# Mutating an antibody Fv against 5-hydroxyisourate hydrolase

The surface this antibody covered on 5-hydroxyisourate hydrolase, from Alphaproteobacteria, was mostly beta strand, bordered by a helix and several loops. It combined exposed aromatic side chains with closely spaced positive and negative charges.

Target sequence: MGKLTTHVLDVAKGLPAAGLRLELFSLSEDNKTFITNQTTNKDGRCEQPLAQGDQFPKGIYQIEFNVGDYFKSGSAKLPGFLGIVPVQFFVENVEENYHVPLIVSPYSYSTYRGS

Starting Fv: VH: EVQLVQSGAEVKKPGASVKVSCKASGYNITSKYLYWVRQAPGQGLEWIGEILSSTDKTNFNEKFKSRATLTVDTSTSTAYLELSSLRSEDTAVYYCAREGTKYYWGQGTLVTVSS VL: DIQMTQSPSSLSASVGDRVTITCKASQNTFGMVAWFQQKPGKAPKGLIRSARYLESGVPSRFSGSGSGTDFTLTISSLQPEDFATYYCQQHFGGQITFGQGTKVEIK

The two are predicted to dock like this:
């Protein structure tokens, strides 16, 4: 009964990235299928898991973080350096929880599998 | 089922303010961006602004930024658009909409500004 | 501010025709473009999100494509209920902009 979660940290501010839009896709050989759209809360987390239960089978997934939208919000009309940050990963064990956080600044990001 | 139900039609004089409500049901109003759009008679859609109440984040079309206020009362699950210093060109149908996996729209509120 | 230039402003087509509506952004939108359908006297209805992903419940004759600045809505076989005005919308950088709309009339 595994679930997929994320957490976004804005390291330029040293705070959770609040109000950041993200999308989840499943990937197959030639297809990219939209699953859900979510927005981070004040803690930089989503109110619900990105996927869980029967909606989270074994496969390849990609979280797309709208980082450019986040940093540009309320500023100049042009996008910054980062636009969409894609994070692709494989889910093999559907009973496990997958936590895929993002650490982001205007010019860099990192991710890892958390716990 | 997600629903957005808006307040009834308004008639205002130039210089007055109007406050349009949008009551949300079927989801947590704090979890998704809610935005406001207007449509003048015979015209296209014009975005006014958006709010994510879990973060108090707001973004506005610059055209409306000085006159528009967006709020959410989480206890009643109701969003509000207040538009001040009304002019005849503010006559329009005003819509609330929820962004997310799927877009949901309120039924619209006609605001008529006439002397 | 990103401008969305939609074309054509109107078109007439017969039932069964393939209809194509285009939308051009003044700047890269990173694919954050949606398409909406609006019938007279009704609120808009979402069709396509993120340039090409069909909303649930939308007929498969609707499709979206494009990237960067150029986006297209296609109706593969026009039906009588598709008589409506269609709008593209970009959503990026905390700003939303609509195209001016395309009125689709049945011949």
């Amino acid at each position: 009964m595994g679930k997929l979660t994320t957490h976004v940290l804005d390291v330029a501010k040293g705070l959770p990235a609040a109000g950041l839009r993200l999308e989840l896709f499943s990937l197959s050989e030639d297809n990219k299928t939209f699953i859900t759209n979510q927005t981070t809360n004040k803690d930089g987390r989503c109110e619900q898991p990105l996927a869980q239960g029967d909606q989270f089978p074994k496969g390849i997934y990609q979280i797309e973080f709208n980082v450019g939208d986040y940093f540009k919000s309320g500023s100049a009309k042009l996008p910054g350096f980062l636009g969409i940050v894609p994070v692709q990963f494989f889910v093999e064990n559907v009973e496990e929880n997958y936590h895929v956080p993002l650490i982001v600044s205007p010019y860099s990001y990192s991710t890892y599998r958390g716990s | 089922e997600v629903q957005l139900v808006q307040s009834g039609a308004e008639v205002k004089k130039p210089g007055a303010s109007v406050k349009v409500s949008c009551k949300a049901s079927g989801y947590n109003i704090t979890s998704k961006y809610l935005y406001w759009v207007r449509q003048a008679p015979g015209q296209g859609l014009e975005w006014i602004g958006e709010i994510l109440s879990s973060t108090d984040k707001t973004n506005f079309n610059e055209k409306f930024k000085s006159r528009a206020t967006l709020t959410v009362d989480t206890s009643t699950s109701t969003a509000y658009l207040e538009l001040s210093s009304l002019r005849s060109e503010d006559t329009a149908v005003y819509y609330c909409a929820r962004e997310g996996t799927k877009y949901y729209w309120g039924q619209g509120t006609l605001v008529t500004v006439s002397s | 501010d990103i401008q969305m230039t939609q074309s054509p402003s109107s078109l007439s087509a017969s039932v069964g025709d393939r209809v194509t509506i285009t939308c051009k952004a003044s700047q890269n939108t990173f694919g954050m473009v949606a398409w909406f359908q609006q019938k007279p006297g009704k609120a808009p209805k979402g069709l396509i999100r993120s340039a090409r992903y069909l909303e649930s419940g939308v007929p498969s004759r609707f499709s979206g494509s494009g990237s960067g600045t150029d986006f297209t809505l296609t109706i593969s076989s026009l039906q009588p209920e598709d008589f409506a005005t269609y709008y593209c919308q970009q959503h990026f950088g905390g700003q939303i902009t609509f195209g001016q709309g395309t009125k689709v009339e049945i011949k």

Numbering runs sequentially along each chain, and residues without a heavy-chain or light-chain label belong to the target. All structures and binding effects were computed from a model's assessment of the interface, with nothing measured.

## Trial 1: light-chain Y53P/G93L

Light-chain Tyr53 lay against Phe25, Lys32 and Phe34, while the backbone of light-chain Gly93 hydrogen-bonded to Asp69. Predicted affinity for Y53P/G93L went down, so the starting design remained the current lead.

The proline no longer reached Lys32, and the leucine exchanged the Asp69 bond for contact with Lys72 and Pro79. Heavy-chain Glu99 also lost its salt bridge to Arg21. Either mutation could have been responsible.

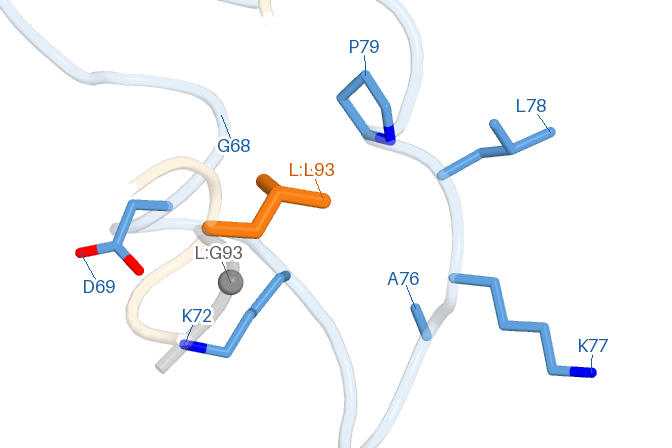
Light-chain G93L near Asp69, Lys72 and Pro79, with the old side chain gray, the new one orange and target residues blue. Dashes in these pictures mark polar contacts in a single prediction; the text counts only contacts that most of the models share.

## Trial 2: heavy-chain G100K, light-chain F92L

Heavy-chain Gly100 grazed Asn37, and light-chain Phe92 rested on the helix at Gly68, Asp69 and Lys72. In silico, the pair lowered affinity sharply.

The complex could not be modelled with confidence, leaving no new contacts to interpret. Crowding by the lysine and loss of the aromatic ring were both plausible causes.

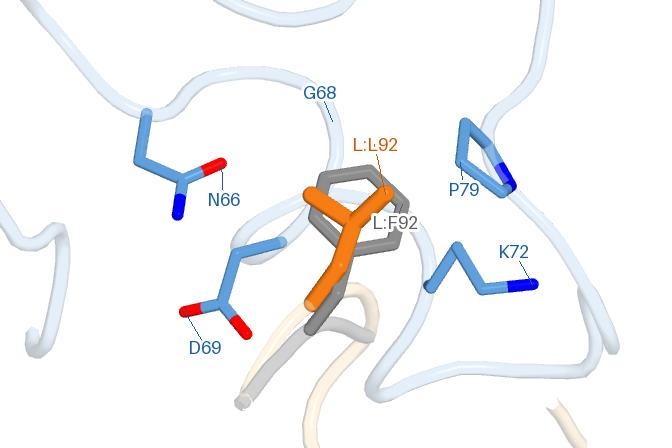
Light-chain F92L with Gly68, Asp69 and Lys72.

## Trial 3: light-chain F92Y

This mutation added a hydroxyl to the ring covering Gly68, Asp69 and Lys72. Predicted binding was stronger than in the current lead, and F92Y was carried forward.

The tyrosine kept those contacts. The light-chain His91 backbone gained a hydrogen bond to Arg21, while heavy-chain Glu50 lost its salt bridge there. A ring with a polar tip may have suited this charged stretch of helix.

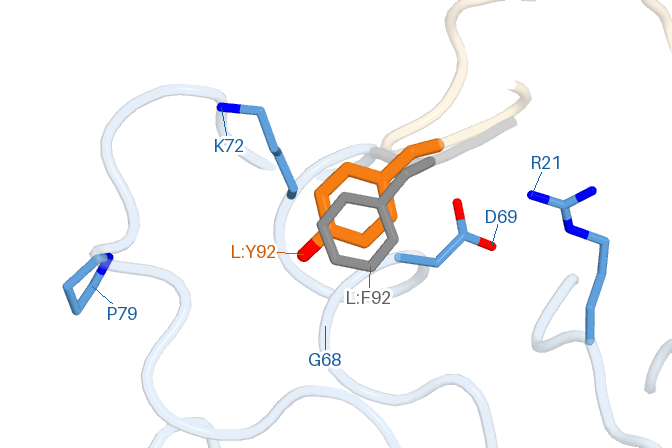
Light-chain F92Y with Arg21, Gly68, Asp69 and Lys72.

## Trial 4: heavy-chain K32R/G100R, light-chain G94S

Heavy-chain Lys32 and Gly100 both hydrogen-bonded to Asn37, while light-chain Gly94 skimmed Asp69 and Ser73. With these mutations, the modelled hold on the target was much looser.

Heavy-chain Arg32 preserved its bond. Heavy-chain Arg100 formed a salt bridge with Asp69 but pressed against the positive Arg21, and light-chain Met32 lost its packing. Light-chain Ser94 made little contact. Repulsion or crowding may have outweighed the new bridge.

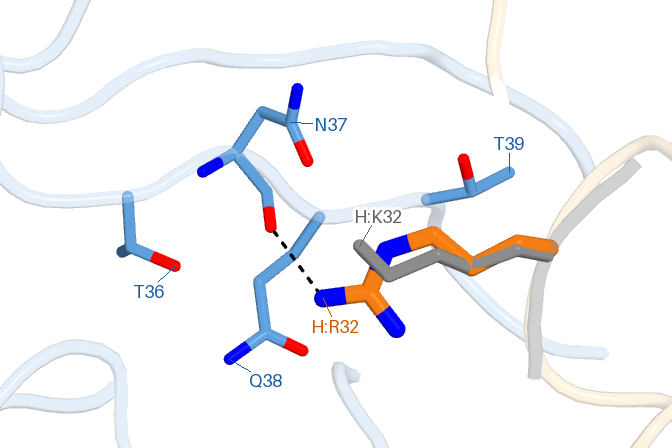
Heavy-chain K32R beside Thr36, Asn37, Gln38 and Thr39.

## Trial 5: heavy-chain S31R/G100H

Heavy-chain Ser31 touched Glu47, and heavy-chain Gly100 bonded to Asn37 through its backbone. Predicted affinity for S31R/G100H fell steeply.

The arginine reached Glu47 and Gln48, and the histidine retained the backbone bond. However, heavy-chain Glu99 lost its Arg21 salt bridge and sat near the negative Glu23. Added bulk may have disturbed CDR-H3, although neither mutation was tested alone.

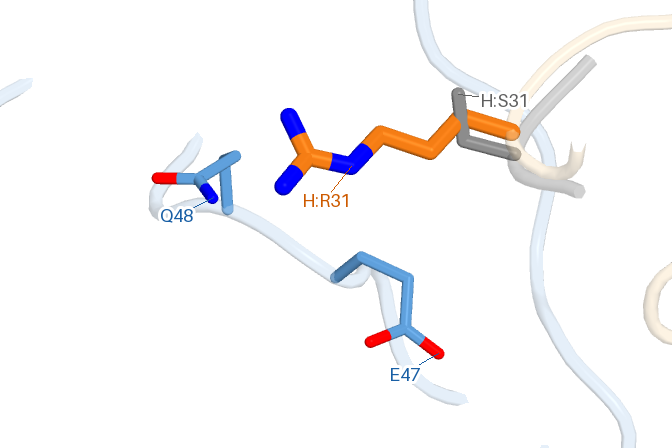
Heavy-chain S31R beside Glu47 and Gln48.

## Trial 6: heavy-chain T55V, light-chain M32R

Heavy-chain Thr55 sat against Ala18 and Asn41, and light-chain Met32 against Asn66 and Asp69. In silico, the pair raised affinity, and both mutations joined the current lead.

The valine extended its packing to Lys42. The arginine formed salt bridges with Glu23 and Asp69, despite lying near Arg21. Heavy-chain Glu50 also regained its Arg21 bridge. Better charge pairing was an attractive explanation, but the valine's nonpolar contact could also have contributed.

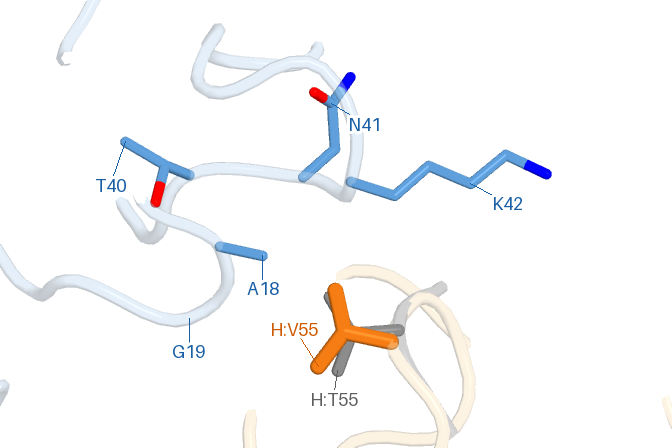
Heavy-chain T55V near Ala18, Asn41 and Lys42.

## Trial 7: heavy-chain S31T, light-chain Y53F/Y92F

Heavy-chain Ser31 now only brushed Thr39 and Glu47. Light-chain Tyr53 touched Phe25 and Phe34, and light-chain Tyr92 covered the helix. Predicted binding was about as strong as in the current lead, which was retained.

The threonine met Glu47, and light-chain Phe53 added Lys32 and Thr33. Light-chain Phe92 shifted from Asp69 and Lys72 toward Asn66 and Gly83. Gains and losses may have cancelled.

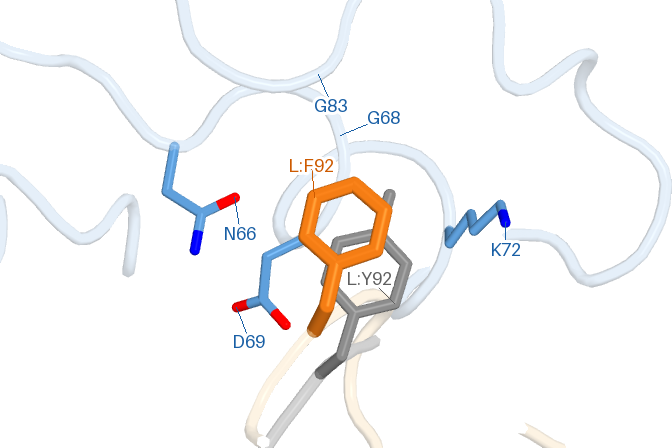
Light-chain Y92F among Asn66, Gly68, Asp69, Lys72 and Gly83.

## Trial 8: light-chain F30Q/H91G/G93N

Light-chain Phe30 covered Gly83 and Ile84, light-chain His91 leaned on and hydrogen-bonded to Arg21, and light-chain Gly93 bonded to Asp69. Replacing all three loosened the predicted hold.

The glutamine kept only Ile84, the new glycine left Arg21, and the asparagine traded the Asp69 bond for contact with Lys72. Light-chain Tyr92 also slipped off Gly68 and Asp69, so the cost may have been shared among several sites.

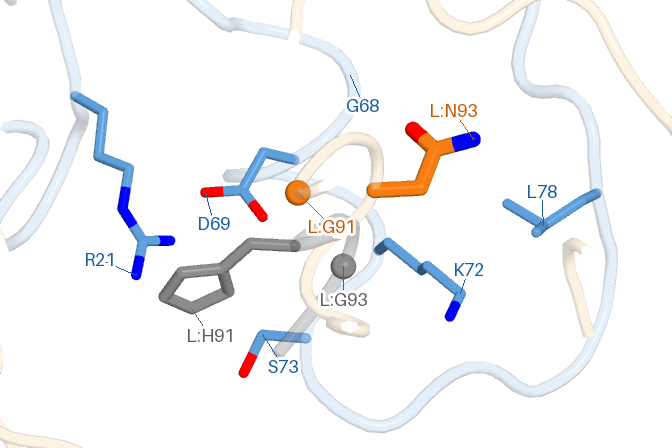
Light-chain H91G/G93N with Arg21, Asp69 and Lys72.

## Trial 9: light-chain Y53F/G93T/G94K

Light-chain Tyr53 contacted Phe25 and Phe34, light-chain Gly93 bonded to Asp69, and light-chain Gly94 lay at the fringe of Asp69 and Ser73. Predicted affinity for this variant went down.

The phenylalanine again added Lys32 and Thr33. The threonine touched Pro79, while the lysine took over backbone bonding to Asp69. Because Y53F had appeared in a neutral variant, the glycine replacements were the likelier cause.

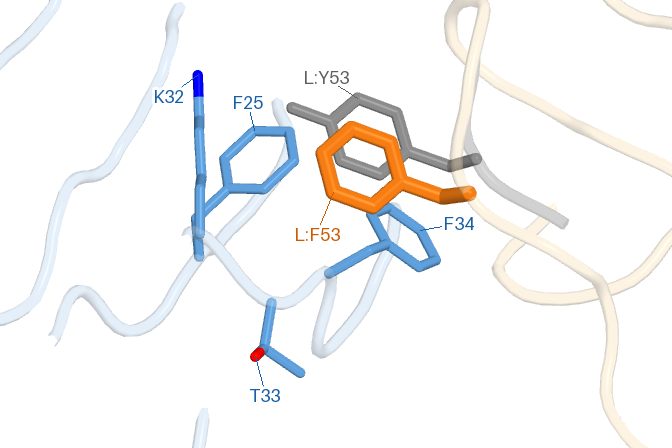
Light-chain Y53F against Phe25, Lys32, Thr33 and Phe34.

## Trial 10: light-chain G94F

Light-chain Gly94 made only glancing contact with Asp69 and Ser73. In silico, G94F alone lowered affinity greatly.

The new ring reached Lys72, but light-chain Phe30 lost Gly83 and light-chain Arg32 stopped packing against Asp69. Glycine permits tight spacing and backbone angles that other residues resist, so it may have mattered to loop shape while touching very little.

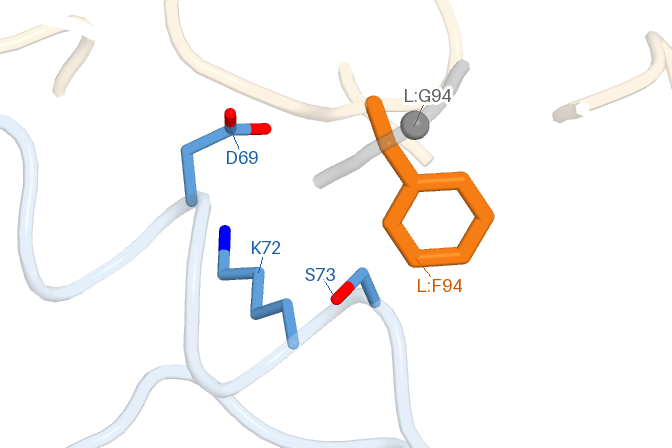
Light-chain G94F beside Asp69, Lys72 and Ser73.

## Trial 11: light-chain G93H/G94N

Both glycines faced the helix, the first bonding to Asp69 and the second grazing Asp69 and Ser73. Predicted binding for G93H/G94N was weaker than in the current lead.

The histidine kept the backbone bond and added Lys72 and Pro79, while the asparagine hydrogen-bonded to Asp69 and Lys72. These richer contacts did not explain the decline, which might have reflected loop strain.

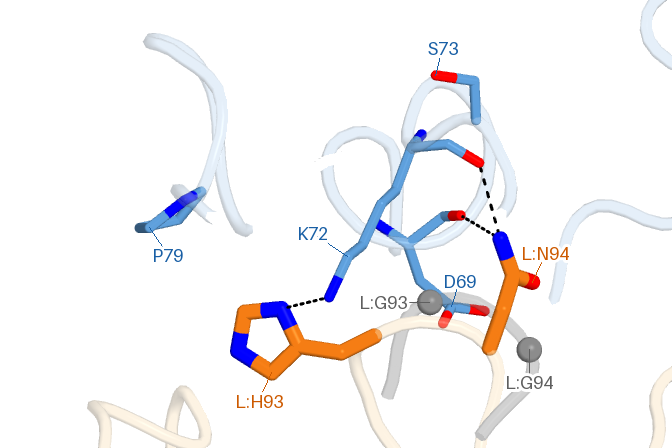
Light-chain G93H/G94N near Asp69, Lys72, Ser73 and Pro79.

## Trial 12: heavy-chain S31N, light-chain R52T

Heavy-chain Ser31 lightly touched Thr39 and Glu47, and light-chain Arg52 scarcely reached the target's Lys32. Together, the mutations left the modelled hold looser.

The asparagine settled against Glu47, and the threonine found no consistent partner. Heavy-chain Lys32 lost its hydrogen bond to the Asn37 backbone, possibly an indirect cost of changing its neighbour.

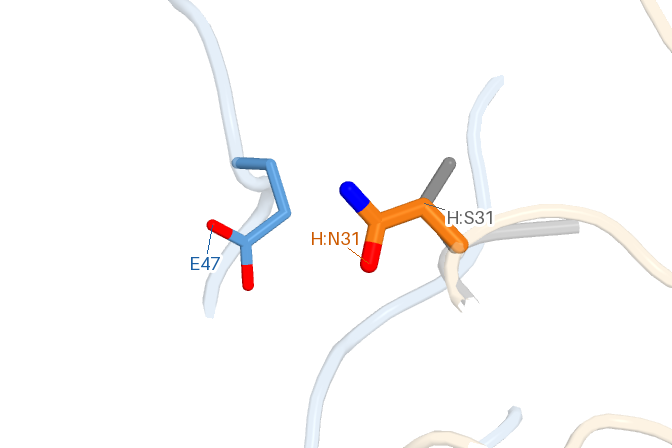
Heavy-chain S31N beside Glu47.

## Trial 13: light-chain F30Y

Light-chain Phe30 lay over Gly83 and Ile84. Predicted affinity for F30Y stayed about the same, and the mutation was not kept.

The tyrosine preserved that packing and added a hydrogen bond to the Gly80 backbone. An exposed hydrogen bond often just replaces one with water, which may be why it brought no clear gain.

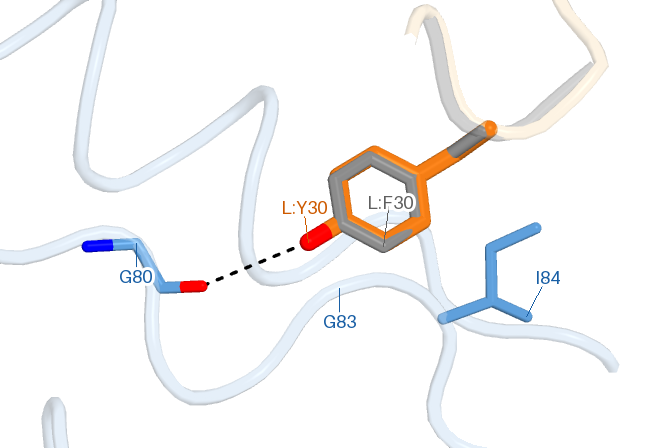
Light-chain F30Y with Gly80, Gly83 and Ile84.

## Trial 14: heavy-chain V55S, light-chain G94N

Heavy-chain Val55 nestled against Ala18, Asn41 and Lys42, while light-chain Gly94 skimmed the helix. In silico, this pair reduced affinity substantially.

The serine lost Lys42. The asparagine made a backbone bond to Asp69, but light-chain His91 lost its hydrogen bond to Arg21. Reduced packing may have compounded the cost of replacing the glycine.

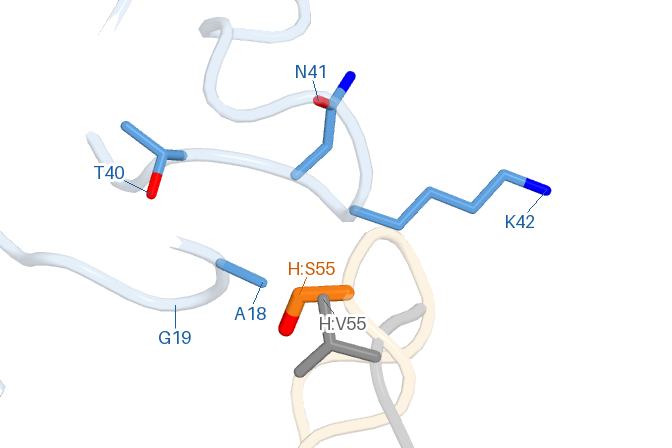
Heavy-chain V55S near Ala18, Asn41 and Lys42.

## Trial 15: heavy-chain V55L, light-chain G94S

The same valine, on Ala18, Asn41 and Lys42, became leucine, and the glycine near Asp69 and Ser73 became serine. Predicted binding was far weaker than in the current lead.

The leucine lost Asn41, and heavy-chain Tyr33 lost its bond to the Gly19 backbone. The serine's backbone bonded to Asp69. Leucine may have fitted poorly, but the missing glycine could equally have explained the drop.

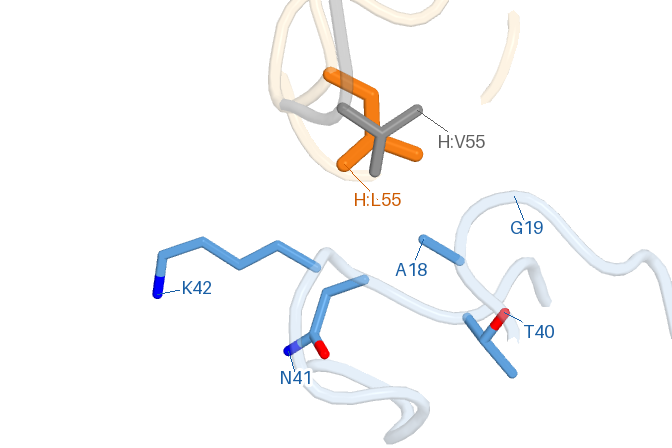
Heavy-chain V55L with Ala18, Gly19, Asn41 and Lys42.

## Trial 16: light-chain Y53F/E55L/H91N

Light-chain Tyr53 touched Phe25 and Phe34, light-chain Glu55 had no lasting target contact, and light-chain His91 engaged Arg21. The mutations tightened the predicted hold, and this variant became the current lead.

The phenylalanine added Lys32, the leucine still had no regular partner, and the asparagine only brushed Arg21 and Asp69. Light-chain Arg32 gained packing and a hydrogen bond with Asn66, while heavy-chain Glu99 lost its Arg21 bridge. The contacts did not clearly explain the gain, and no single mutation could be credited.

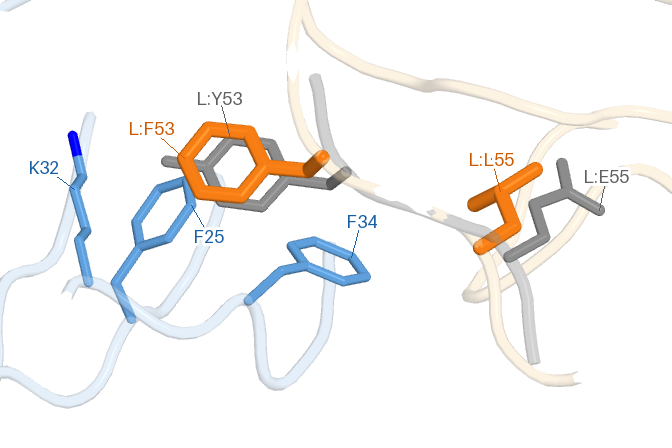
Light-chain Y53F/E55L with the target's Phe25, Lys32 and Phe34.

## Trial 17: heavy-chain S31T/T101N

Heavy-chain Ser31 grazed Thr39 and Glu47, and heavy-chain Thr101 rested on Phe34 and Thr36. Predicted affinity for S31T/T101N was essentially unchanged, so the current lead stayed.

The new threonine contacted Glu47. The asparagine kept the packing and hydrogen-bonded to Thr36 and the Asn37 backbone, perhaps only repaying the cost of shedding water.

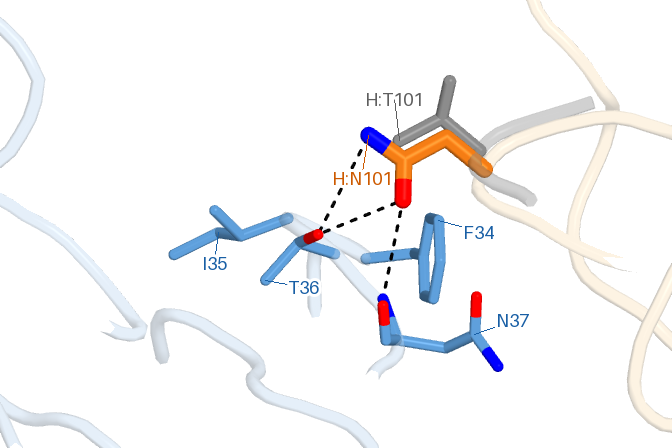
Heavy-chain T101N along Phe34, Ile35, Thr36 and Asn37.

## The final design: heavy-chain T55V, light-chain M32R/Y53F/E55L/H91N/F92Y

The best design came from trial 16 and included the mutations kept in trials 3 and 6. It was predicted to bind far better than the starting Fv, with a confidently modelled interface.

Final Fv: VH: EVQLVQSGAEVKKPGASVKVSCKASGYNITSKYLYWVRQAPGQGLEWIGEILSSVDKTNFNEKFKSRATLTVDTSTSTAYLELSSLRSEDTAVYYCAREGTKYYWGQGTLVTVSS VL: DIQMTQSPSSLSASVGDRVTITCKASQNTFGRVAWFQQKPGKAPKGLIRSARFLLSGVPSRFSGSGSGTDFTLTISSLQPEDFATYYCQQNYGGQITFGQGTKVEIK

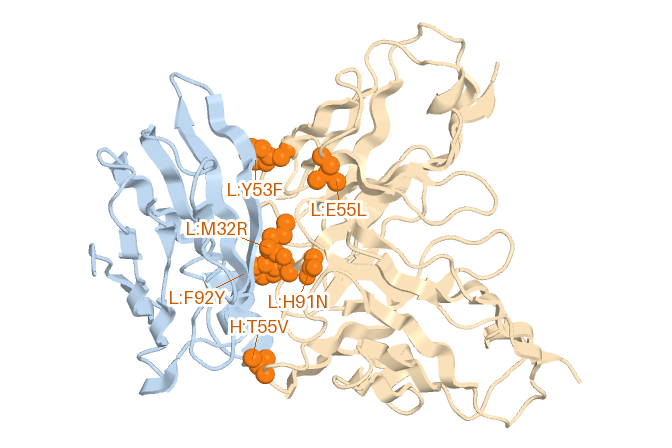
The whole final complex, with the target pale blue, the binder pale orange and side chains that differ from the start as orange spheres.

## What this target wants from a binder

The predictions favored complementary charges at the centre of the site: heavy-chain Glu50 opposite Arg21, and light-chain Arg32 and Arg49 opposite Glu23. Around them, they favored aromatic rings, with light-chain Phe30 on Gly83 and Ile84, light-chain Phe53 on Phe25 and Phe34, and light-chain Tyr92 on the helix. Only that tyrosine was shown to help on its own. Light-chain Leu55 and Asn91 belonged to a favored combination, but their roles remained unclear.

Heavy-chain Val55 provided compact nonpolar packing against Ala18, Asn41 and Lys42. Heavy-chain Lys32 and Tyr33 hydrogen-bonded to the target's backbone, and heavy-chain Thr101 covered Phe34 and Thr36.

The predictions argued against replacing light-chain Gly93 or Gly94, or putting a large side chain at heavy-chain Gly100. Every such variant fared worse, although only light-chain Gly94 was mutated in isolation. Extra hydrogen bonds were not reliably rewarded, so the favored approach was to keep those glycines, match the charges and preserve the aromatic packing.